The target is the Actinobacteria/chloroflexi VLRF1 release factor domain-containing protein from Actinomycetes, possibly just one domain of it.

Target sequence: MAQRIVEVAPERLDGWLERFEANNPGGEPQRVVNLERFDHSPLAVLLLRRGGYAVALAAEDGLLAHKVGSRHVQSRTAAGGWSQQRFARRRGNQADALVGAVQDHFVRILDGQPAPMALLVGGDKALAAEVLADPRLVHLTTLPSRAAYDIGDPKRSVLDETLRRSRRVRVTIEE

Starting minibinder: MRKLDKKKYKFKKNGKEVIITLVYDEDEKTLYIVIFYDDKYYKIIIKGKKKDVYELFKNFFLN

Computed backbone of the complex, before any changes:
């Protein structure tokens, strides 16, 4: 039996299921075998790339708190060996500073708010792992989560779009 | 300013990327481990002396 996953916006799900049943009466040739919702609230959001970041706490109909910013890590140059080492070391230090800043912002965003019920993580997988390894944030890893890795540099529009897409229902279809 | 010792590992297991970040807090004598695998992040927390807990991690995760 083959399975596939379709993502459906929650506001379109009822109509989608109605049409799917009409096209597959009695579960033939295809049937829905699972609906995975991601509608937790509040939702902690961590989107982080070398070019920018967004941290947020989202309620059902808006952000309770957020911080969006940019932090530029210098590109590696094609210069000679010792220059590459010096730029690589400096780029690494800038990445550590970015991680530290994001950690502090995320802690501040979450402080004094209702406890998050889920986590949305996106962007650079390694930078996100570094952020989440902070003793003040590591508890977020126990929450239900979704990932969003193919995003642009986080600005407010990327935060809003990524948040919206994270709420899609994942429909598992079996044939 | 807080002094946190960090180590990072990246490799593949079962064809999937594994990313591990270790952060040791000297004041708490605690190793925080965050693992990315199969689109999820996991944590392991180990209390103990830095040398002992790093050796434990290496023996179970890198050998």
């Amino acid at each position: 039996m083959a399975q596939r996953i379709v993502e459906v916006a929650p506001e379109r799900l009822d109509g989608w299921l109605e049409r799917f049943e009409a096209n597959n009466p009695g579960g033939e040739p295809q049937r829905v075998v699972n609906l995975e919702r991601f509608d937790h609230s509040p939702l902690a959001v961590l989107l982080l790339r070398r070019g920018g970041y967004a941290v947020a706490l989202a309620a059902e109909d808006g952000l309770l708190a957020h911080k969006v910013g940019s932090r530029h890590v210098q590109s590696r140059t094609a210069a000679g060996g010792w220059s590459q080492q010096r730029f690589a070391r400096r780029r690494g230090n800038q990445a550590d500073a970015l991680v530290g800043a994001v950690q502090d912002h995320f802690v501040r965003i979450l402080d004094g708010q209702p406890a998050p019920m889920a986590l949305l993580v996106g962007g650079d997988k390694a930078l996100a792992a570094e952020v989440l390894a902070d003793p003040r944030l590591v508890h977020l890893t126990t929450l239900p989560s979704r990932a969003a890795y193919d995003i642009g540099d986080p600005k407010r529009s990327v935060l809003d779009e990524t948040l919206r897409r994270s709420r899609r229902v994942r429909v598992t279809i079996e044939e | 300013m807080r002094k946190l010792d960090k180590k990072k590992y990246k490799f593949k297991k079962n064809g999937k990327e594994v990313i591990i970040t270790l952060v040791y807090d000297e004041d708490e004598k605690t190793l925080y481990i965050v693992i990315f695998y199969d689109d999820k992040y996991y944590k392991i927390i180990i209390k103990g002396k830095k040398k002992d807990v790093y050796e434990l991690f290496k023996n179970f995760f890198l050998n």

Every structure and outcome here is a computed prediction, not an experimental measurement.

## Mutant 1: K8E/Y32Q

The binder's K8 forms a salt bridge with the target's E130, and its Y32 rests against target residues P135 and V138. Under K8E/Y32Q, the interface is predicted to become far weaker, so the starting sequence remains the working design.

The mutant has no reliable placement on the target. Facing E130 with another negative charge and removing a ring from a nonpolar patch could both hurt.

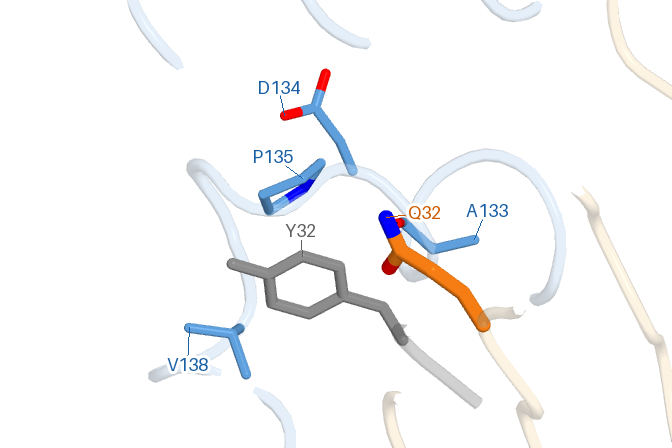
Y32Q near target residues P135 and V138, with the old side chain gray, the new one orange and the target's residues blue. Each close-up shows one of several predicted models, with close polar atoms joined by dashes; only those that persist from model to model count as bonds in the text.

## Mutant 2: F36A/Y41K

The binder's F36 lies against target K125 and Y149. Its Y41 nestles among target V121, A128, A129 and L132 and hydrogen-bonds to the backbone of K125. Compared with the working design, this mutant is predicted to be much worse, and it is dropped.

No convincing binding mode emerges. Losing both rings, and putting a charge into a hydrophobic site, probably undoes the heart of the interface.

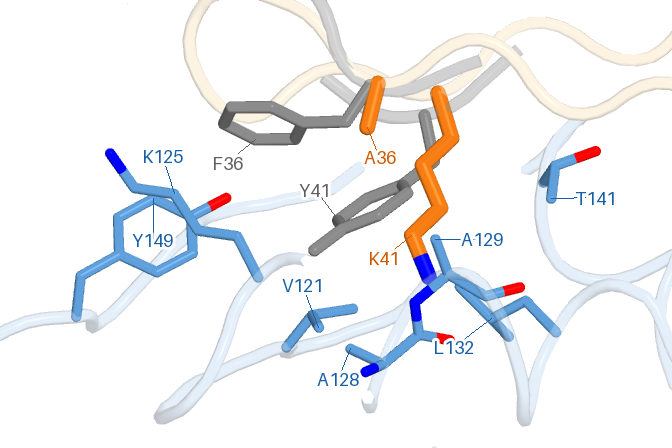
F36A/Y41K laid onto the earlier pose, with target V121, K125, L132 and Y149.

## Mutant 3: V23T/K43G

On the binder, V23 touches target A133, while K43 lies along target V138 and T142. Following V23T/K43G, the binder is expected to hold the target about as tightly as before, so neither swap is kept.

T23 still touches A133 and adds a hydrogen bond to its backbone. The backbone of G43 bonds to target T141, and the binder's I45 now meets V138, which may make up for the missing lysine.

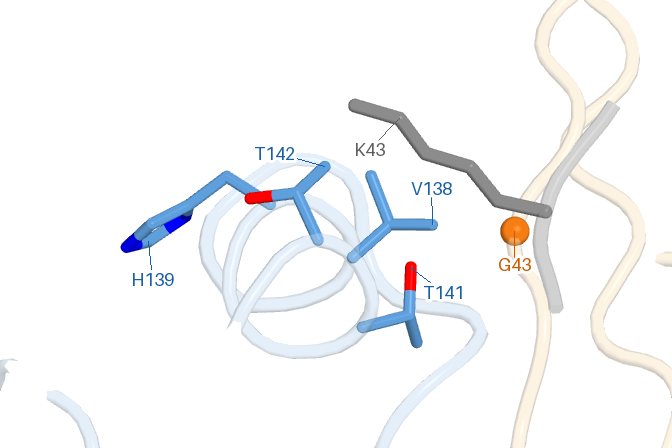
K43G beside target V138, T141 and T142.

## Mutant 4: E17D/K40H

The binder's E17 makes a salt bridge with target K125, and its K40 only grazes target S145. The E17D/K40H mutant is predicted to perform worse than the working design and is set aside.

H40 is just as peripheral, and D17 has no lasting contact. The lost bridge may matter in this mutant, but the histidine could also be responsible.

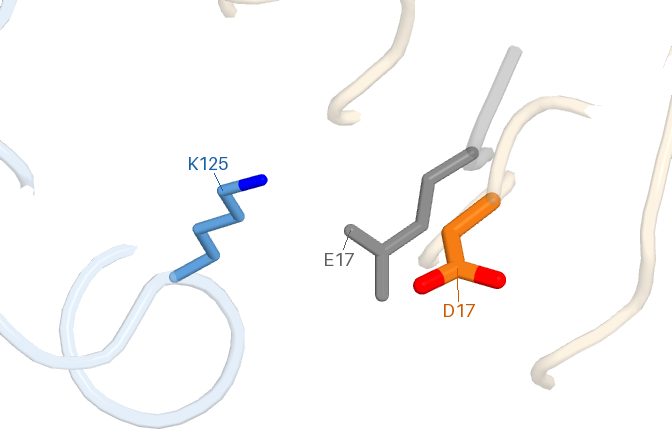
E17D and target K125.

## Mutant 5: Y32F/F36Y

These swaps remove a hydroxyl from the binder's Y32, next to target P135 and V138, and add one to F36, next to target K125 and Y149. In a word, the prediction is neutral, and the working design stands.

Both rings keep their partners, while the binder's D39 and Y41 pick up target A147 and T141, respectively. The rings seem to matter more than the hydroxyls.

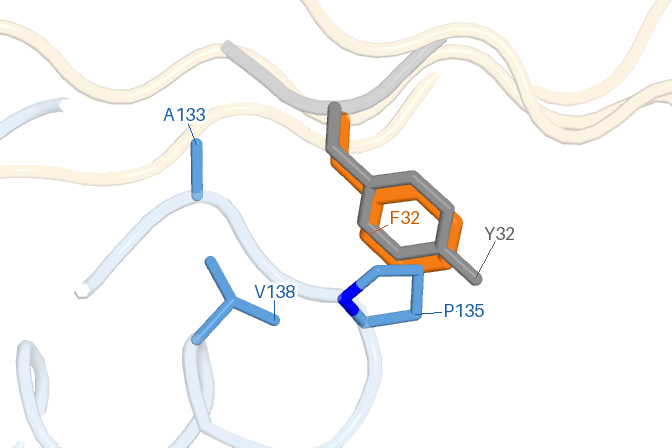
Y32F with target A133, P135 and V138.

## Mutant 6: M1E/D25E

The binder's M1 makes no consistent contact, and its D25 just brushes target P135. Under M1E/D25E, the modelled interface becomes stronger, and this mutant becomes the working design.

E1 stays out of the interface, while E25 settles against P135. Glutamate's extra methylene plausibly supplies the reach, though the two swaps are not tested separately.

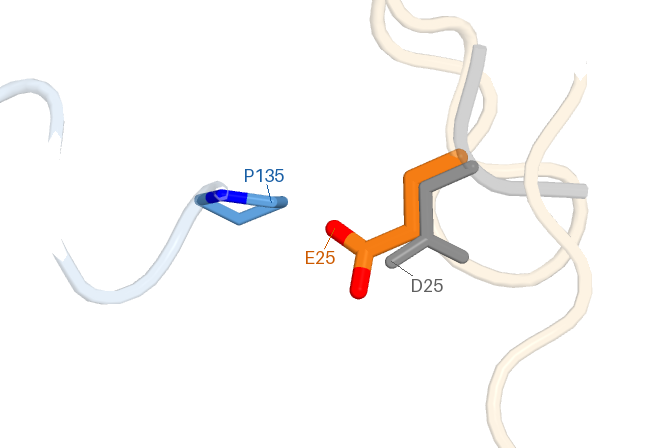
D25E next to target P135.

## Mutant 7: T21V

T21, on the binder's second strand, faces A129, E130 and A133 on a target helix. Measured against the working design's prediction, T21V comes out better and is carried forward.

V21 has the same neighbors. Valine is shaped like threonine but has a methyl in place of the hydroxyl, which likely suits the two alanines. Elsewhere, the binder's R2 gains contact with target R136, while its E17 loses the bridge to K125 and its V34 slips off L132.

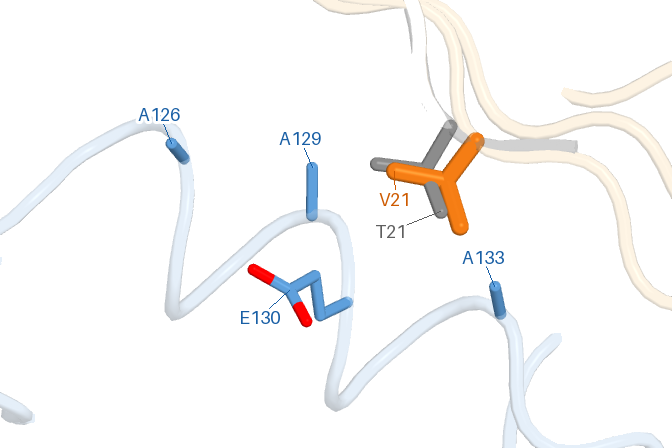
T21V facing target A129, E130 and A133.

## Mutant 8: V21L

Leucine now replaces the binder's V21, opposite target A129, E130 and A133. Following V21L, binding is predicted to be much less tight, so valine stays.

L21 touches the same residues, and the binder's D39 gains a salt bridge with target K125. But the binder's K8 no longer presses against E130, V34 leaves A129, and Y41 loses its backbone hydrogen bond. The longer side chain probably wedges the sheet away from the helix.

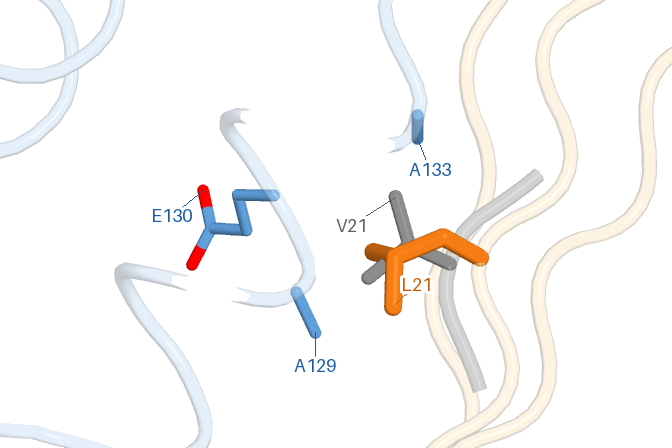
V21L against target A129, E130 and A133.

## Mutant 9: Y32F/K43E

The binder's Y32 and K43 both touch target V138, with Y32 also meeting P135 and K43 meeting T142. This mutant is predicted to perform far below the working design and is discarded.

It finds no dependable pose. Because Y32F was tolerated in mutant 5, suspicion falls on a negative charge at position 43, although that swap is not isolated.

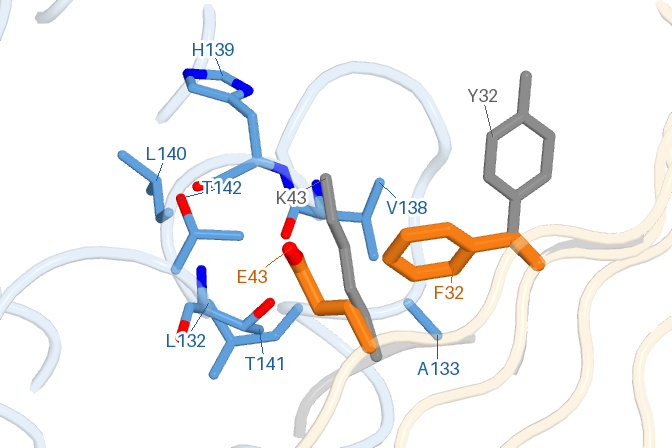
Y32F/K43E laid onto the earlier pose, near target V138, T141 and T142.

## Mutant 10: E25D/Y41P

The binder's E25 leans on target P135, and Y41 fills the site lined by target V121, A128, A129 and L132. The short verdict on predicted binding is much worse, and neither swap survives.

D25 hardly reaches P135. P41 touches only target T141, abandoning the hydrophobic site and the bond to K125's backbone, although the binder's F36 now reaches V121. Proline also fits poorly in a strand, making it the likelier culprit.

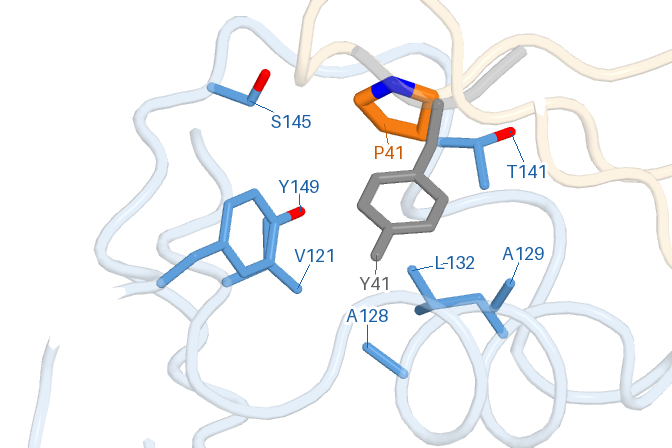
Y41P with target V121, A128, A129, L132 and T141.

## Mutant 11: Y41T/Y42F

This pair changes the binder's Y41, in that same hydrophobic site, and Y42, which skims target T141. Under Y41T/Y42F, the interface is expected to weaken sharply, leaving the working design unchanged.

The mutant cannot be placed with confidence. Threonine suits a strand, so the likelier problem is that it cannot fill the tyrosine's space. Y42F is mild by comparison.

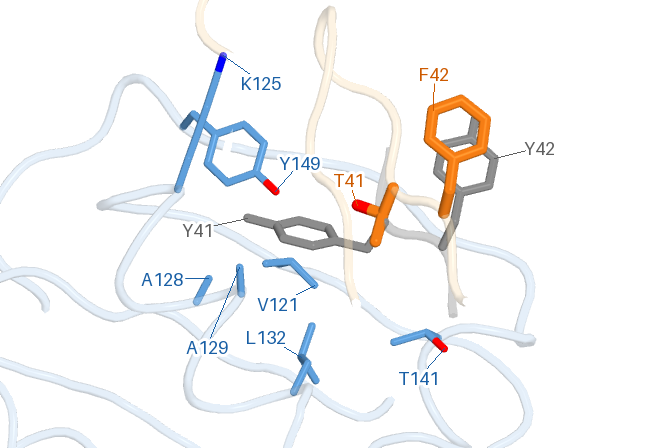
Y41T/Y42F near target V121, K125, L132 and T141.

## Mutant 12: I19M

The binder's I19 sits against target K125 and A126. Next to the working design, I19M is predicted to be worse, so isoleucine is retained.

M19 keeps both partners, and the binder's D39 gains a bridge to K125, so the contacts don't explain the decline. A stiff, beta-branched residue may simply support the strand better than flexible methionine.

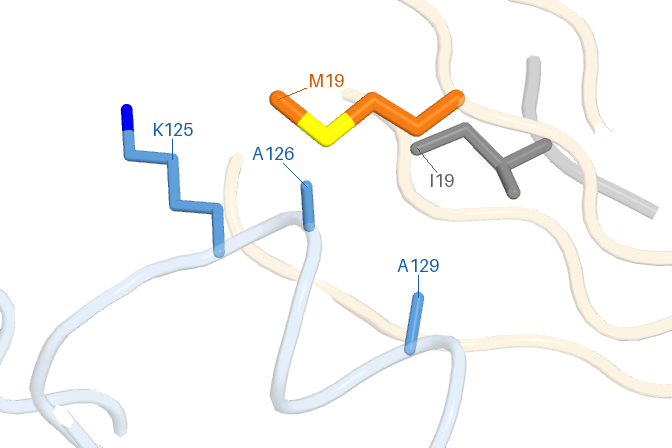
I19M beside target K125 and A126.

## Mutant 13: V21Q

The binder's V21, facing target A129, E130 and A133, becomes glutamine. Following V21Q, the binder is expected to grip less tightly, and valine again stays.

Q21 keeps those neighbors and the binder's V34 regains target L132, but its K8 loses close packing with E130. With threonine, leucine and glutamine all trailing valine, this spot appears to need something both compact and nonpolar.

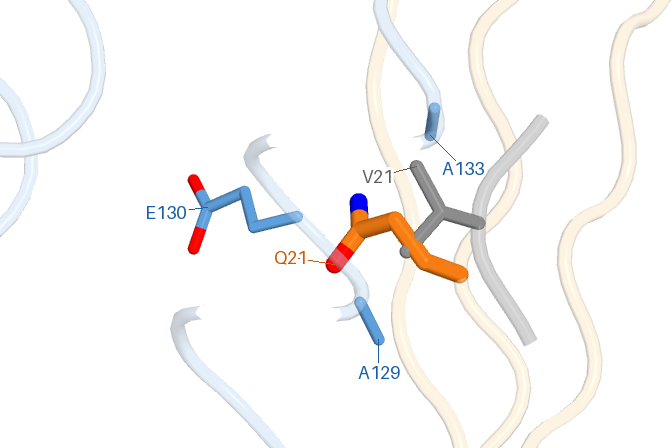
V21Q opposite target A129, E130 and A133.

## Mutant 14: E17D/E25V

In the working design, E17 now only grazes target K125, and E25 rests on target P135. The mutant is predicted to perform on par with the working design and is not adopted.

D17 forms a salt bridge with K125, so aspartate can reach it after all. V25 makes only glancing contact with P135, and the binder's R2 loses target D134 and R136, while its Y41 gains a hydrogen bond to target Y149. Gains and losses may cancel.

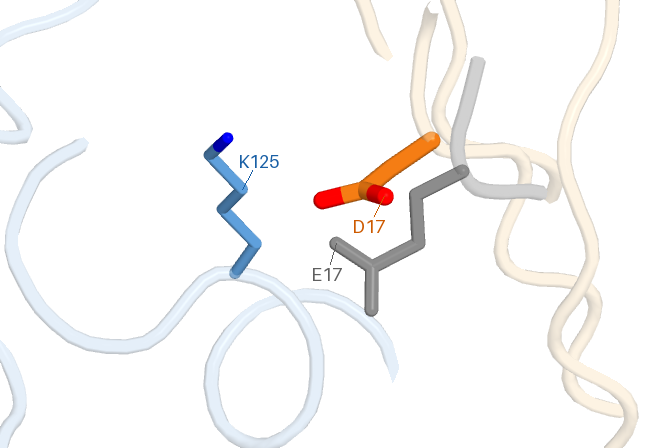
E17D alongside target K125.

## Mutant 15: F36E/K43E

Glutamates replace the binder's F36, by target K125 and Y149, and K43, by target V138 and T142. Summed up briefly, the prediction is far worse, and the mutant is dropped.

The binder moves to a different pose, where E36 forms a salt bridge with target K67 and E43 pairs with target R50 and R71. These new bridges probably reflect a poor fit at the original site more than a useful alternative.

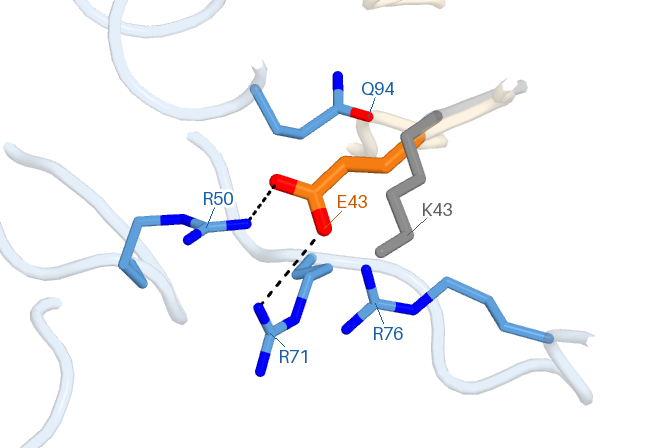
K43E with the old binder laid onto the new pose, near target R50, R71 and Q94.

## Mutant 16: L4S/F36L

The binder's L4 lightly touches target P135, while F36 spans target K125 and Y149. Under L4S/F36L, the computed interface becomes far weaker, so both swaps are left behind.

S4 loses touch with the target, and L36 keeps only K125. The binder's Y41 also loses A128 and its backbone hydrogen bond, and new salt bridges from K6 and D39 don't compensate. The ring at 36 may brace Y41, though L4S could contribute too.

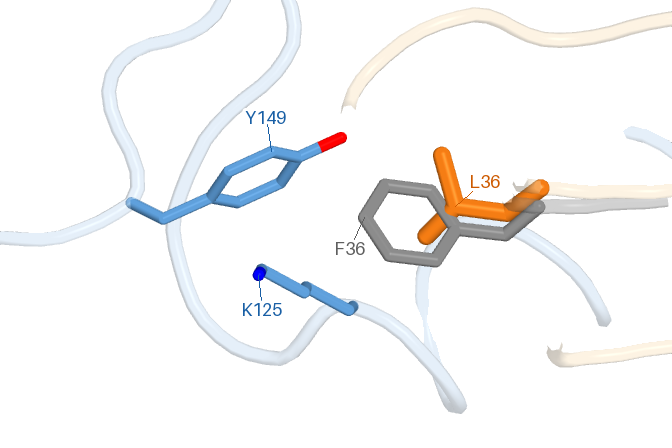
F36L with target K125 and Y149.

## Mutant 17: R2D/K43M

The binder's R2 forms a salt bridge with target D134 but also lies against the like-charged R136. Its K43 contacts target V138 and T142. Relative to the working design, R2D/K43M is predicted to be worse and is not kept.

M43 preserves lysine's contacts and the binder's E17 regains its bridge to K125, but D2 disengages from the target. Losing the D134 bridge is a plausible, unproven cause.

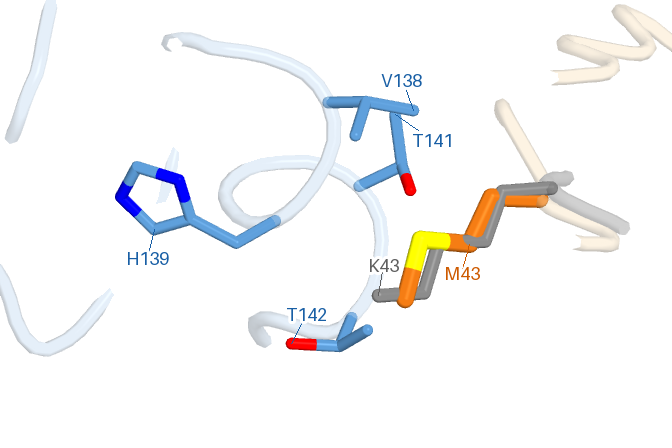
K43M beside target V138 and T142.

## Mutant 18: K10F/K43S

The binder's K10 has no regular partner on the target, and K43 runs along target V138 and T142. Following K10F/K43S, the binder is predicted to bind more tightly, making this the new working design.

F10 lands on target A126, and S43 hydrogen-bonds to target T141. The binder's E17 and V34 recover K125 and L132, while R2 eases off R136. Added nonpolar contact and a short hydrogen-bonding side chain could each help, and their shares can't be separated.

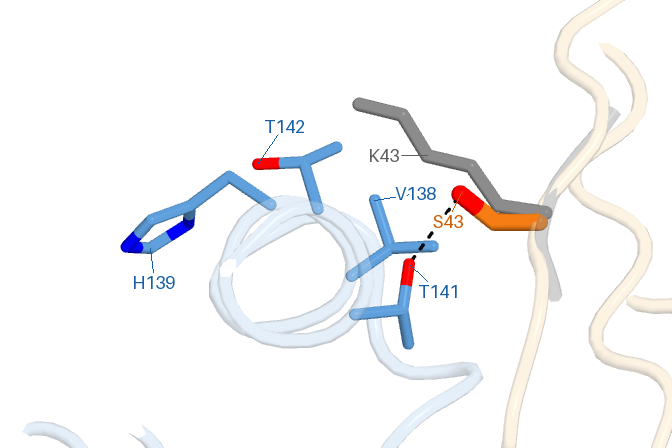
K43S with target V138, T141 and T142.

## Mutant 19: V23Y/F36E

The binder's V23 touches target A133, and F36 lies against target K125 and Y149. This mutant is predicted to perform worse than the working design and is set aside.

Y23 keeps A133, adds target D134 and hydrogen-bonds to target Q103. E36 forms a salt bridge with K125 but gives up Y149, while the binder's E17 loses its own bridge and E25 leaves P135. The new polar contacts seem not to repay the lost packing.

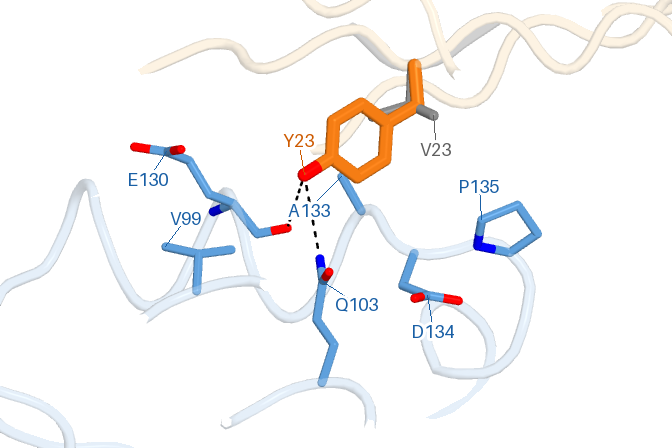
V23Y near target Q103, A133 and D134.

## What this target wants

The best design is mutant 18, which carries M1E/K10F/T21V/D25E/K43S. It is predicted to bind far better than the start, with a confidently modelled interface.

Final sequence: ERKLDKKKYFFKKNGKEVIIVLVYEEDEKTLYIVIFYDDKYYSIIIKGKKKDVYELFKNFFLN

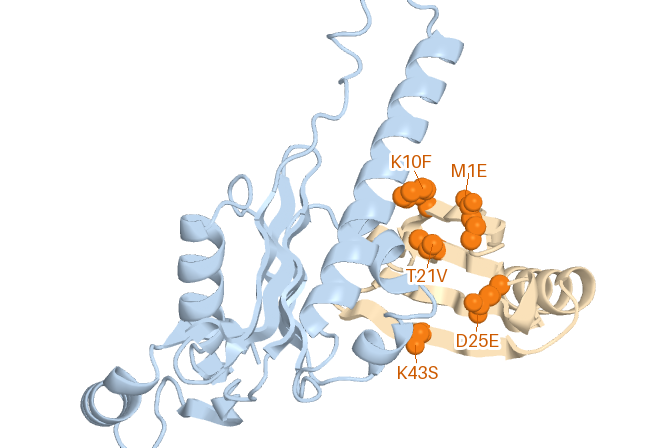
The final complex, with the target pale blue, the binder pale orange and the side chains that differ from the start as orange spheres.

The predictions favor a binder sheet with a largely nonpolar face laid over the target helix running from K125 to A133. At its center, keep Y41, which fills the hydrophobic site and bonds to K125's backbone, and an aromatic ring at 36 to meet Y149. Every mutant that replaces Y41 or removes that ring fares worse, although each carries a second swap. Position 32 accepts tyrosine or phenylalanine against P135 and V138.

Along the helix, the predictions favor compact, beta-branched hydrophobic residues on the binder. The clearest evidence, from single swaps, is for V21 and I19, and V34 adds packing alongside them. At the edges, F10 with S43, and E25 with E1, improve the predictions as pairs. The binder's R2, K8 and E17 offer complementary charges to target D134, E130 and K125.

Avoid longer side chains at 21 and glutamate at 43, which appears only in mutants that fare far worse. Be wary of trading close packing for salt bridges, since several mutants gain a bridge and are still predicted to bind more weakly.